Scientist: The target is a putative ATP-dependent RNA helicase, or one domain of it: MYLNIKIKEDFRTLKKDSEYKFDFAERNRYLMVGPNGCGKSTLINILRSYQCDNINDDPNGFEQDKLGYLNIRSLQAEAEIETDFEKLYFISSEFDDPLSLDNCATASALVKNGGFYLKNKSNGERQLQSLSKWIHENKADWNEKCLLVFDEVDKGFDLRYQVGLHNMLTNLPVMHGVKILAVSHTLIPMLLEDKVYAFKYRIMLSPSTYVALETGYSIKINDYNEREEV

The starting binder is a nanobody: QVQLVESGGGLVQAGGSLRLSCAASGSIFSINSIGWYRQAPGKQRELVAAIDQFGFAYYADSVKGRFTLSRDNAKNTVYLQMNSLKPEDTAVYYCNVNLNGDYWGQGTQVTVSS

Predicted complex (target, then binder):
């Protein structure tokens, strides 16, 4: 299973001819990390827009008005998407991204396409419970040709629930056969993963290498595999 | 500390039952899915069953209908009830959380005689 996205034209922070490649032959999960505003959510919204073929079955389902709303067909023309996945499921929380104002990016469109929408909550416990219930209700249809795309679900969670979410994402491929692409805004990938997808560099890096590139500090982060002895 | 303690293994005849226990700390128990894994001689370790912090369970196809997970939040313990045991269920059974660590306890031996 693979997902390849090539940017055709400059759009916001995404550069023409940039390629985002995810190969799931040897890895079941890609956790994307990077600075706020580097284009992670823009890439996910572009990918989501291609799930909404012939939006409204109306070529003009959404015209550019004086408020500056984007035409969804124009967004689809900005990337080439190559994949052998048969189904993509989008799991998102409440966002203010302008791309989410189109028919494809709304909570109703996400649910219509089999995705899941989490309302923003203060500590993350109820969000995790809702997500766990949704997984239980939908897992019967899942296999290795399904990609679950998590867009900023951990935003605003307490640390314990950020760890709880990470644990759930780690288990999903093993328990249900799915592949995972996730955007994270927390340090949890740096603490708990062997490698992260560094969005800025478009490559998998160890957490130590990523931190060194971003900060100039050499920090030993990968002691996770050595459990503390009491 | 991240420690889970397995118990309850033993020798049993085919068609028999065993109940495994996995005791964990409250912090591990409250935020993690806890999985039961098994490793037969000469085979790789496999996930057999898992239960999340909210009580939703998963079972491998080879054990569905025979094995049941439950959790006791007051005791921070997960139980694996194994019924209708078969010789192919013979393995060392481990409980663990998926924290990307390679740490595994000693496990508990389950032996099913024919």
């Amino acid at each position: 299973m693979y997902l390849n996205i090539k940017i055709k034209e400059d759009f916001r922070t995404l550069k023409k001819d940039s390629e985002y490649k995810f190969d799931f032959a040897e890895r079941n999960r890609y956790l994307m990390v990077g600075p706020n505003g580097c284009g992670k959510s823009t890439l996910i919204n572009i990918l989501r827009s291609y799930q909404c073929d012939n939006i409204n079955d109306d070529p003009n389902g959404f015209e550019q008005d004086k408020l500056g709303y984007l035409n969804i067909r124009s967004l689809q023309a900005e990337a080439e998407i190559e994949t052998d996945f048969e189904k993509l499921y989008f799991i998102s929380s409440e966002f203010d991204d302008p791309l989410s104002l189109d028919n494809c990016a709304t909570a109703s469109a996400l649910v219509k396409n089999g995705g899941f929408y989490l309302k923003n909550k203060s500590n993350g416990e109820r969000q995790l419970q809702s997500l766990s219930k949704w997984i239980h209700e939908n897992k019967a249809d899942w296999n290795e040709k399904c990609l679950l795309v998590f867009d900023e679900v951990d935003k605003g969670f307490d640390l314990r629930y950020q760890v709880g979410l990470h644990n759930m994402l780690t288990n999903l491929p093993v328990m249900h056969g799915v592949k995972i692409l996730a955007v994270s805004h927390t340090l949890i990938p740096m603490l708990l993963e062997d490698k992260v997808y560094a969005f800025k560099y478009r490559i998998m890096l160890s957490p130590s290498t990523y931190v060194a590139l971003e900060t100039g500090y050499s920090i030993k982060i990968n002691d996770y595999n050595e459990r503390e002895e009491v | 500390q991240v420690q889970l303690v397995e118990s309850g293994g033993g020798l049993v005849q085919a068609g028999g039952s065993l109940r495994l226990s996995c005791a964990a700390s409250g912090s591990i128990f409250s935020i993690n899915s806890i999985g039961w894994y098994r490793q037969a001689p000469g085979k790789q370790r496999e996930l057999v069953a898992a239960i999340d912090q909210f009580g939703f369970a998963y079972y491998a196809d080879s054990v569905k209908g025979r094995f049941t997970l439950s959790r006791d939040n007051a005791k921070n313990t997960v139980y694996l009830q194994m019924n209708s045991l078969k010789p192919e269920d013979t393995a060392v059974y481990y409980c663990n959380v998926n924290l990307n660590g390679d740490y595994w306890g000693q496990g508990t031996q389950v032996t099913v005689s024919s």

Where does it sit?

Colleague: Mainly on helices spanning target Glu125 to Lys139 and Arg160 to His176, with a loop around Asn225 nearby. Numbering is sequential rather than an antibody scheme; residues above 114 are the target's, and the rest are the binder's unless specified. All structures and binding effects here are computed, not measured.

Scientist: In CDR2, Phe56 rests against Ser132, Lys133 and His136, and Tyr58 against Met175 and His176. Does p.Phe56Leu + p.Tyr58Phe hold the target more firmly?

Colleague: No, less firmly, by prediction. No reliable pose emerges. Losing a ring or a hydroxyl could be responsible.

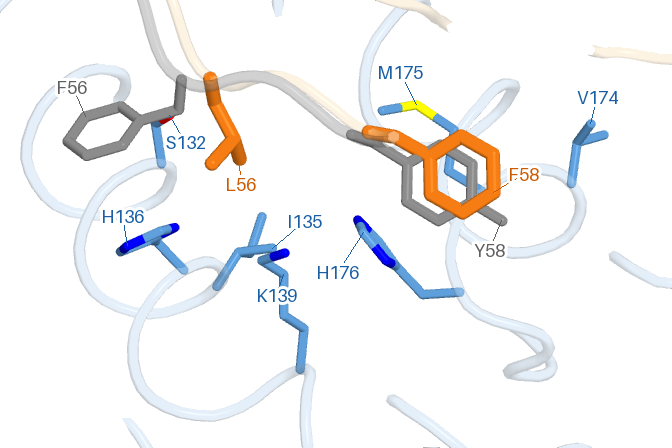
Mutations p.Phe56Leu + p.Tyr58Phe near target His136 and Met175, with old side chains gray, new ones orange and target residues blue. Dashes in these pictures mark polar contacts in a single prediction; the description keeps to bonds found in a majority of the models.

Scientist: CDR1 Ser33 hydrogen-bonds to Asn167 and Asn171, while CDR3 Leu99 meets Tyr224. Would p.Ser33Ile + p.Leu99Val be preferred?

Colleague: No; neither design is predicted to bind better. Ile33 lies against Asn171 and Met175, and Val99 has no lasting contact. New packing may offset the lost hydrogen bonds.

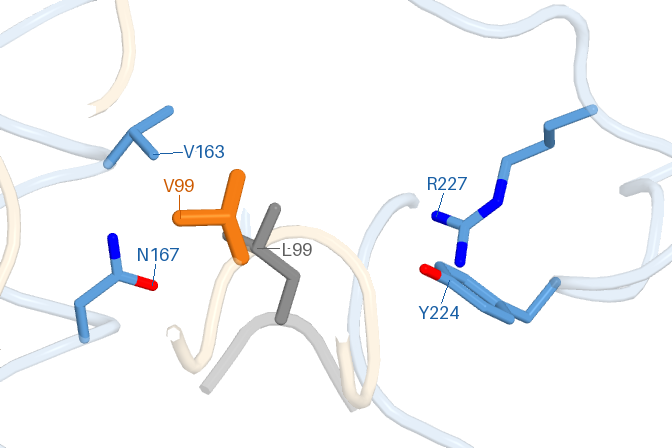
Mutation p.Leu99Val near target Val163 and Tyr224.

Scientist: In CDR3, Asn100 grazes target Arg29, Thr170, Tyr224 and Asn225, and Gly101 grazes Asn225. True or false: p.Asn100Ser + p.Gly101Ile would outperform the running best.

Colleague: False, it is expected to underperform, and its placement is uncertain. Replacing flexible glycine with a branched residue might strain the loop.

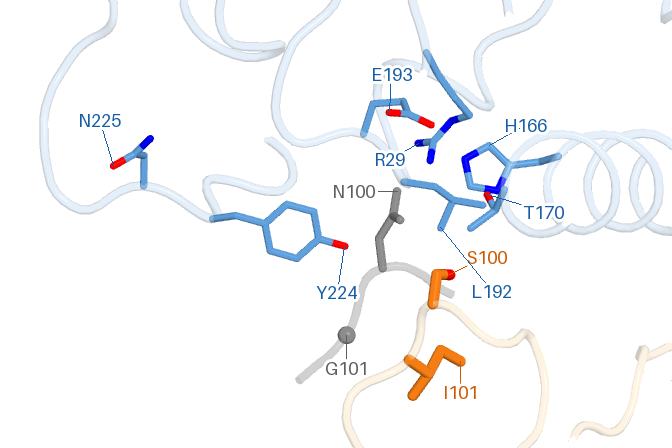
Mutations p.Asn100Ser + p.Gly101Ile near target Thr170 and Asn225.

Scientist: CDR1 Asn32 hydrogen-bonds to Asn167, and Ala57, between the two CDR2 rings, brushes Lys139. Does p.Asn32Trp + p.Phe56Tyr + p.Ala57Pro + p.Tyr58Ser tighten the hold?

Colleague: Yes, in the prediction, and it becomes the running best. The pose shifts: Trp32 meets Val163, Tyr56 keeps the old ring's contacts, Pro57's backbone hydrogen-bonds to Lys139, and Ser58 hydrogen-bonds to His176 while touching Met175. Ser33 loses Asn171, and Ala50 loses Met175. The new interactions presumably outweigh those losses, though no single mutation can be credited.

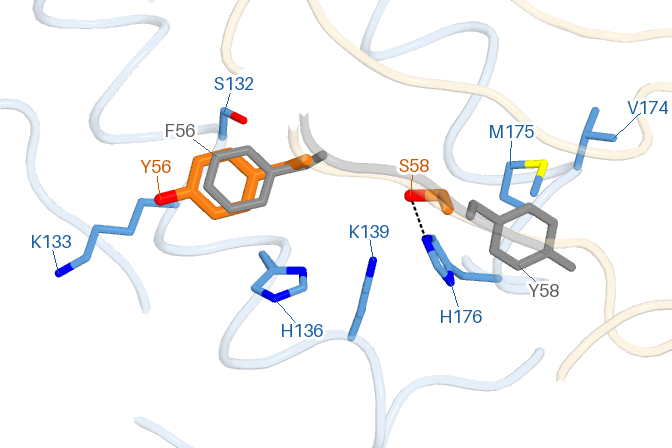
Mutations p.Phe56Tyr + p.Tyr58Ser near target His136, Lys139 and His176.

Scientist: Ser33 now hydrogen-bonds only to Asn167, and Tyr56 covers Ser132, Lys133 and His136. Would p.Ser33Lys + p.Tyr56Glu be preferred?

Colleague: No, the running best is predicted to bind far better. The mutant finds no dependable pose. Burying charges costs hydration, which may matter at either position.

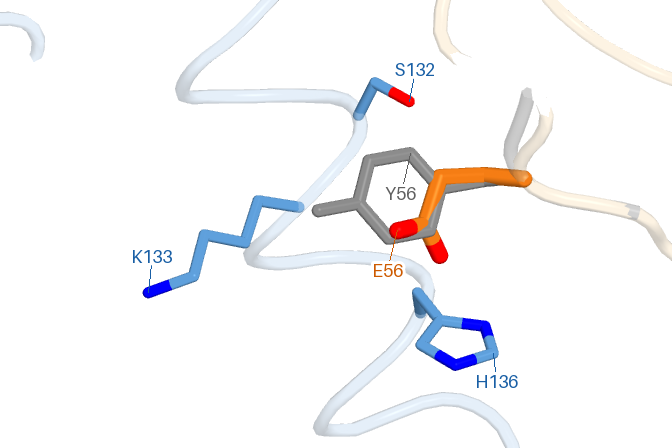
Mutation p.Tyr56Glu, laid onto the earlier design's pose, near target Ser132, Lys133 and His136.

Scientist: True or false: p.Tyr56Asn alone, replacing that same ring, would outperform the running best.

Colleague: False, it is predicted to underperform. Asn56 hydrogen-bonds to Ser132 but gives up the packing. One polar bond apparently cannot replace a broad aromatic face against this helix.

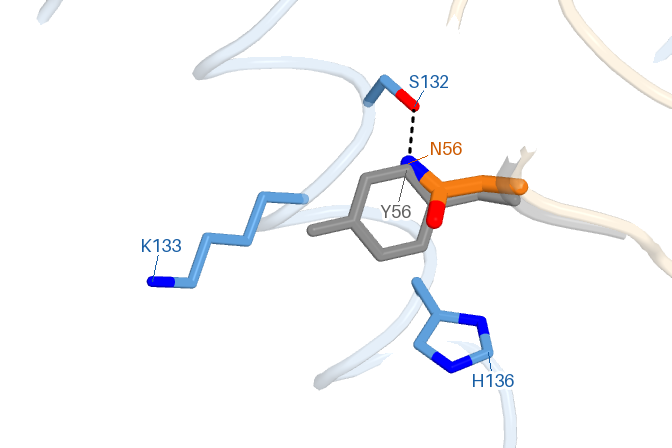
Mutation p.Tyr56Asn near target Ser132, Lys133 and His136.

Scientist: CDR2 Asp52 hydrogen-bonds to Ser132, which Tyr56 also touches. Gly101 skims Arg227, and CDR3 Tyr103 has no stable partner. Does p.Asp52Tyr + p.Tyr56Phe + p.Gly101Tyr + p.Tyr103Arg bind more firmly?

Colleague: No, far less firmly, as modelled, with no convincing pose. A bulky ring at 52 could remove the hydrogen bond and crowd the helix, but the other mutations may contribute.

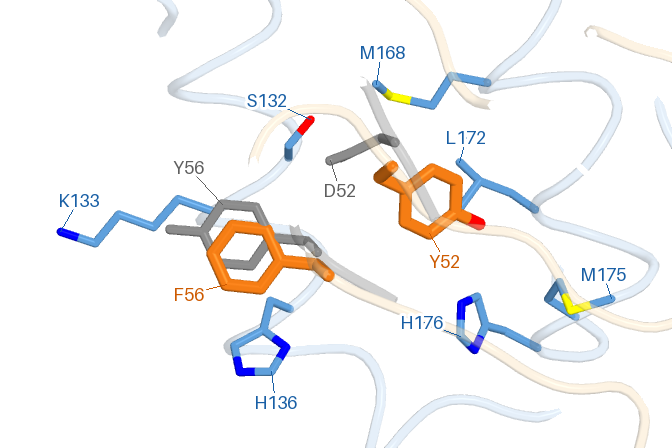
Mutations p.Asp52Tyr + p.Tyr56Phe near target Ser132, His136 and Met175.

Scientist: Would p.Ser33Gln + p.Asp52Met be preferred, replacing the partners of Asn167 and Ser132?

Colleague: No, the running best is expected to bind far better. The mutant's placement is unresolved. Longer side chains may fit poorly where two short polar ones anchored the helices.

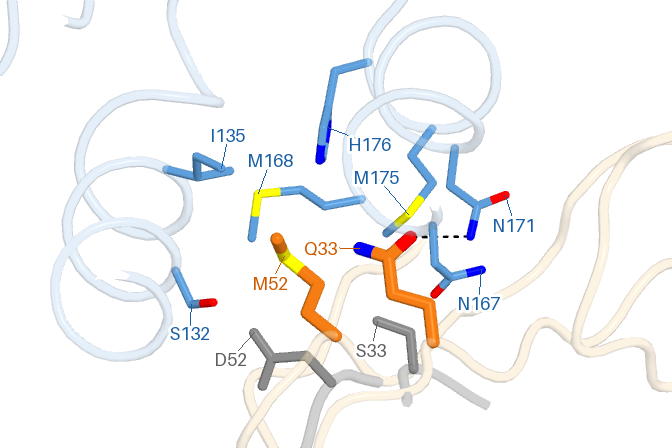
Mutations p.Ser33Gln + p.Asp52Met near target Ser132, Asn167 and Asn171.

Scientist: CDR1 Ile31 leans on Arg160, Tyr56 keeps its patch, Leu99 brushes Val163 and Tyr224, and CDR3 Asp102 lacks a steady partner. True or false: p.Ile31Asp + p.Tyr56Phe + p.Leu99Asn + p.Asp102Ser would come out ahead.

Colleague: False, it falls behind in the prediction. Asp31 forms a salt bridge with Arg160, Phe56 packs as before, Asn99 makes no lasting contact, and Ser102 grazes Glu228. Ser33 loses its bonds to Asn167, and Asn100 leaves Tyr224, perhaps costing more than the bridge provides.

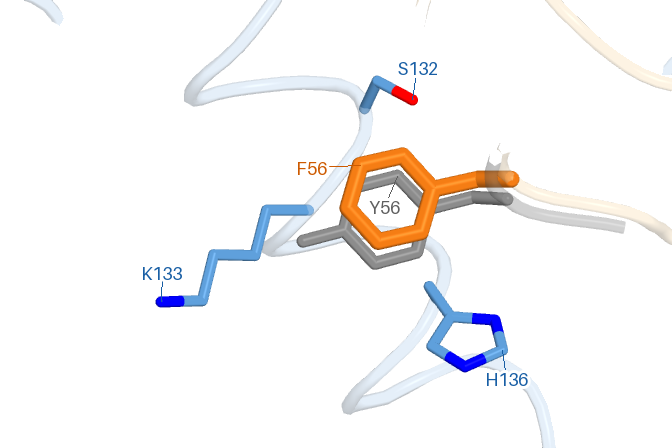
Mutation p.Tyr56Phe near target Ser132, Lys133 and His136.

Scientist: Ser58 touches Met175 and hydrogen-bonds to His176; CDR3 Val97 skims Asn167. Does p.Ser58Met + p.Val97Thr strengthen the hold?

Colleague: No, predicted binding weakens. Met58 keeps Met175 but loses the hydrogen bond, and Thr97 has no steady contact. Ser33 gains Asn171 but loses its backbone bond to Asn167, while Phe54 leaves Ser132 and Asn100 leaves Tyr224. Methionine may be too long for this pose.

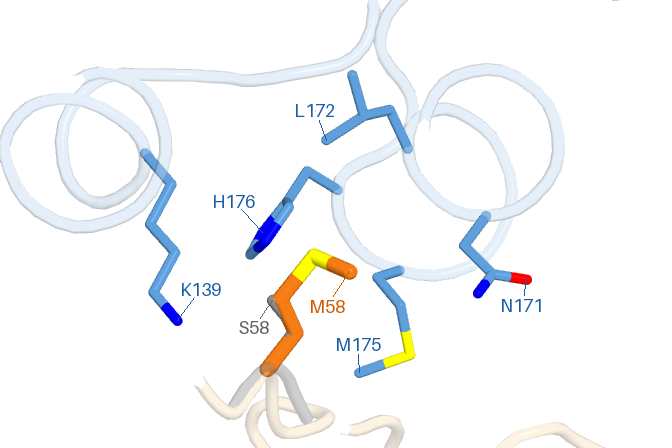
Mutation p.Ser58Met near target Met175 and His176.

Scientist: CDR2 Gln53 grazes Leu128, and Asn100 rests on Tyr224. Would p.Gln53Tyr + p.Asn100Ser be preferred?

Colleague: Yes, it is predicted to bind better and becomes the running best. Tyr53 only brushes Glu125 and Arg160, and Ser100 has no regular partner. The pose shifts, moving Trp32 from Val163 onto Leu128, Arg160 and Tyr161. Ile31 loses Arg160, and Ser33 its backbone bond to Asn167. The benefit may be indirect, through a better-seated tryptophan.

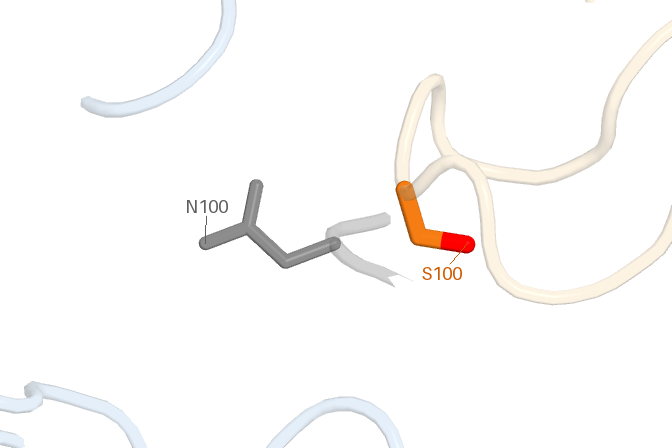
Mutation p.Asn100Ser, with the old binder laid onto the new pose and no target residue close enough to draw.

Scientist: CDR1 Phe29 just reaches Arg160. True or false: p.Phe29Val would outperform the running best.

Colleague: False, the two roughly tie in the prediction. Val29 makes no stable contact, so the ring probably contributed little.

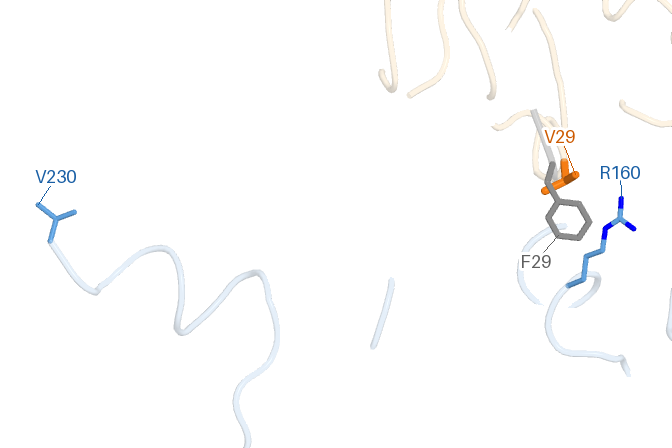
Mutation p.Phe29Val near target Arg160 and Val230.

Scientist: Tyr56 still covers Ser132, Lys133 and His136. Does p.Tyr56Phe alone bind more firmly?

Colleague: No, about as firmly, by prediction, so tyrosine stays. Phe56 keeps all three contacts, suggesting that the ring matters and the hydroxyl is dispensable.

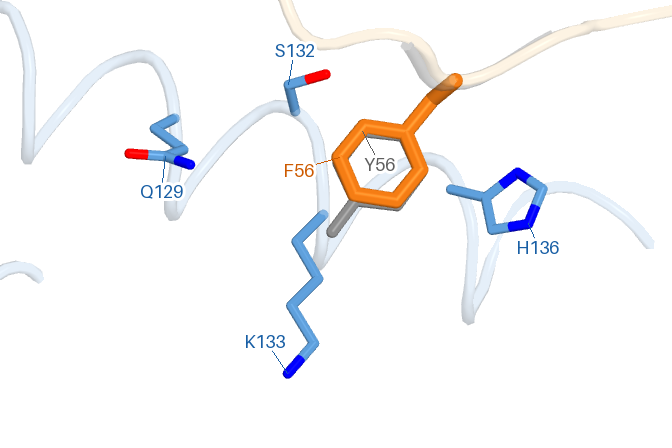
Mutation p.Tyr56Phe near target Gln129, Ser132, Lys133 and His136.

Scientist: CDR1 Ile34 has no steady target contact. Would p.Ile34Met be preferred?

Colleague: Yes, its predicted binding is better, making it the running best. Met34 has no such contact either, but Trp32 regains Val163. Altered internal packing may adjust the loop; direct contacts don't explain the gain.

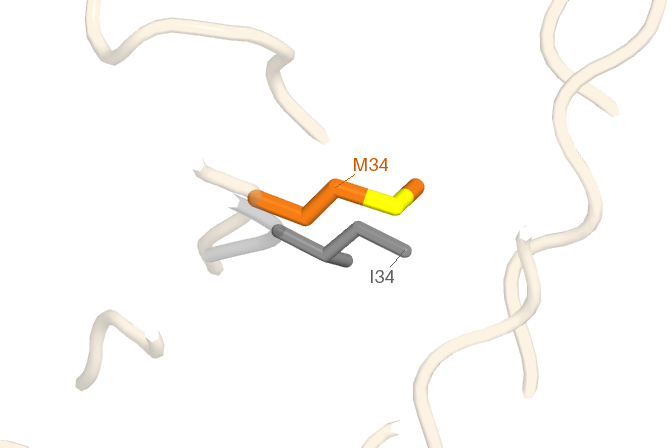
Mutation p.Ile34Met, with no target residue close enough to draw.

Scientist: CDR1 Ser27 has no regular partner, and Ser33 hydrogen-bonds to Asn167 and Asn171. CDR2 Ala50 meets Met175, and Leu99 meets Asn171 and Met175. True or false: p.Ser27Leu + p.Ser33Thr + p.Ala50Gly + p.Leu99Ile would come out ahead.

Colleague: False, it is expected to underperform. Thr33 only grazes Asn171 and Met175, Gly50 skims Met175, and Leu27 and Ile99 make no lasting contact. Framework Leu47 also loses Val174. Together, these conservative-looking swaps seem to loosen the fit around Met175.

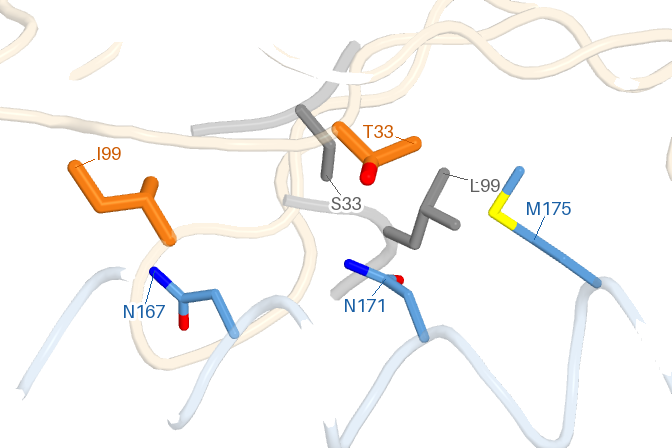
Mutations p.Ser33Thr + p.Leu99Ile near target Asn167, Asn171 and Met175.

Scientist: Neither Phe29 nor Asp102 now contacts the target consistently. Does p.Phe29Val + p.Asp102Gln bind more firmly?

Colleague: No, predicted binding is about the same, so neither mutation is kept. Val29 stays clear, and Gln102 brushes Asn225, Arg227 and Glu228, probably too lightly to matter.

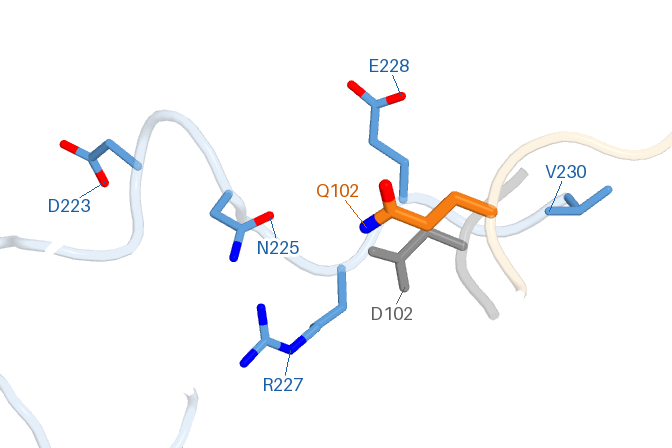
Mutation p.Asp102Gln near target Asn225, Arg227 and Glu228.

Scientist: Which design is best overall?

Colleague: The one carrying p.Asn32Trp + p.Ile34Met + p.Gln53Tyr + p.Phe56Tyr + p.Ala57Pro + p.Tyr58Ser + p.Asn100Ser: QVQLVESGGGLVQAGGSLRLSCAASGSIFSIWSMGWYRQAPGKQRELVAAIDYFGYPSYADSVKGRFTLSRDNAKNTVYLQMNSLKPEDTAVYYCNVNLSGDYWGQGTQVTVSS

It is predicted to bind far better than the start, with moderate confidence in the interface.

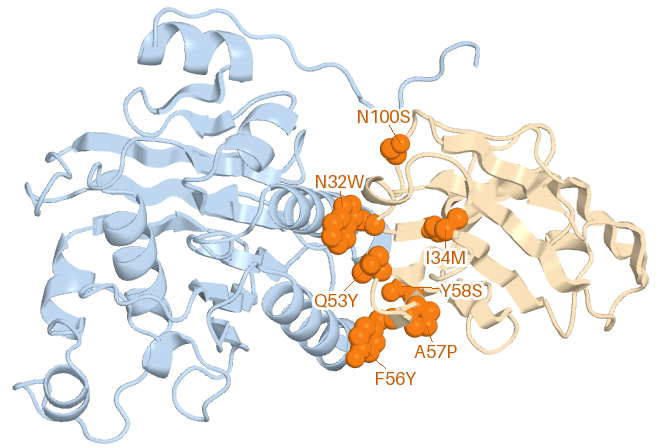
The whole final complex, with the target pale blue, the binder pale orange and side chains differing from the start as orange spheres.

Scientist: What does this target want from a binder?

Colleague: The predictions favor aromatic faces against its helices: Trp32 along Arg160 to Asn167, Phe54 on Leu128, Gln129 and Ser132, and tyrosine or phenylalanine at 56 on Ser132, Lys133 and His136. Leu47, Ala50 and Leu99 supply nonpolar packing around Met175, and Met34 seems to help indirectly.

Hydrogen bonds come from Ser33 to Asn167 and Asn171, Asp52 to Ser132, Asn98's backbone to Asn167, and Ser58 and Pro57's backbone to Lys139. Positions 29 and 102 appear to matter little.

The predictions argue against losing the ring at 56. They also caution against long polar side chains at 33, bulk at 52 or 101, and trading established contacts for one salt bridge, though those warnings rest on combined mutations.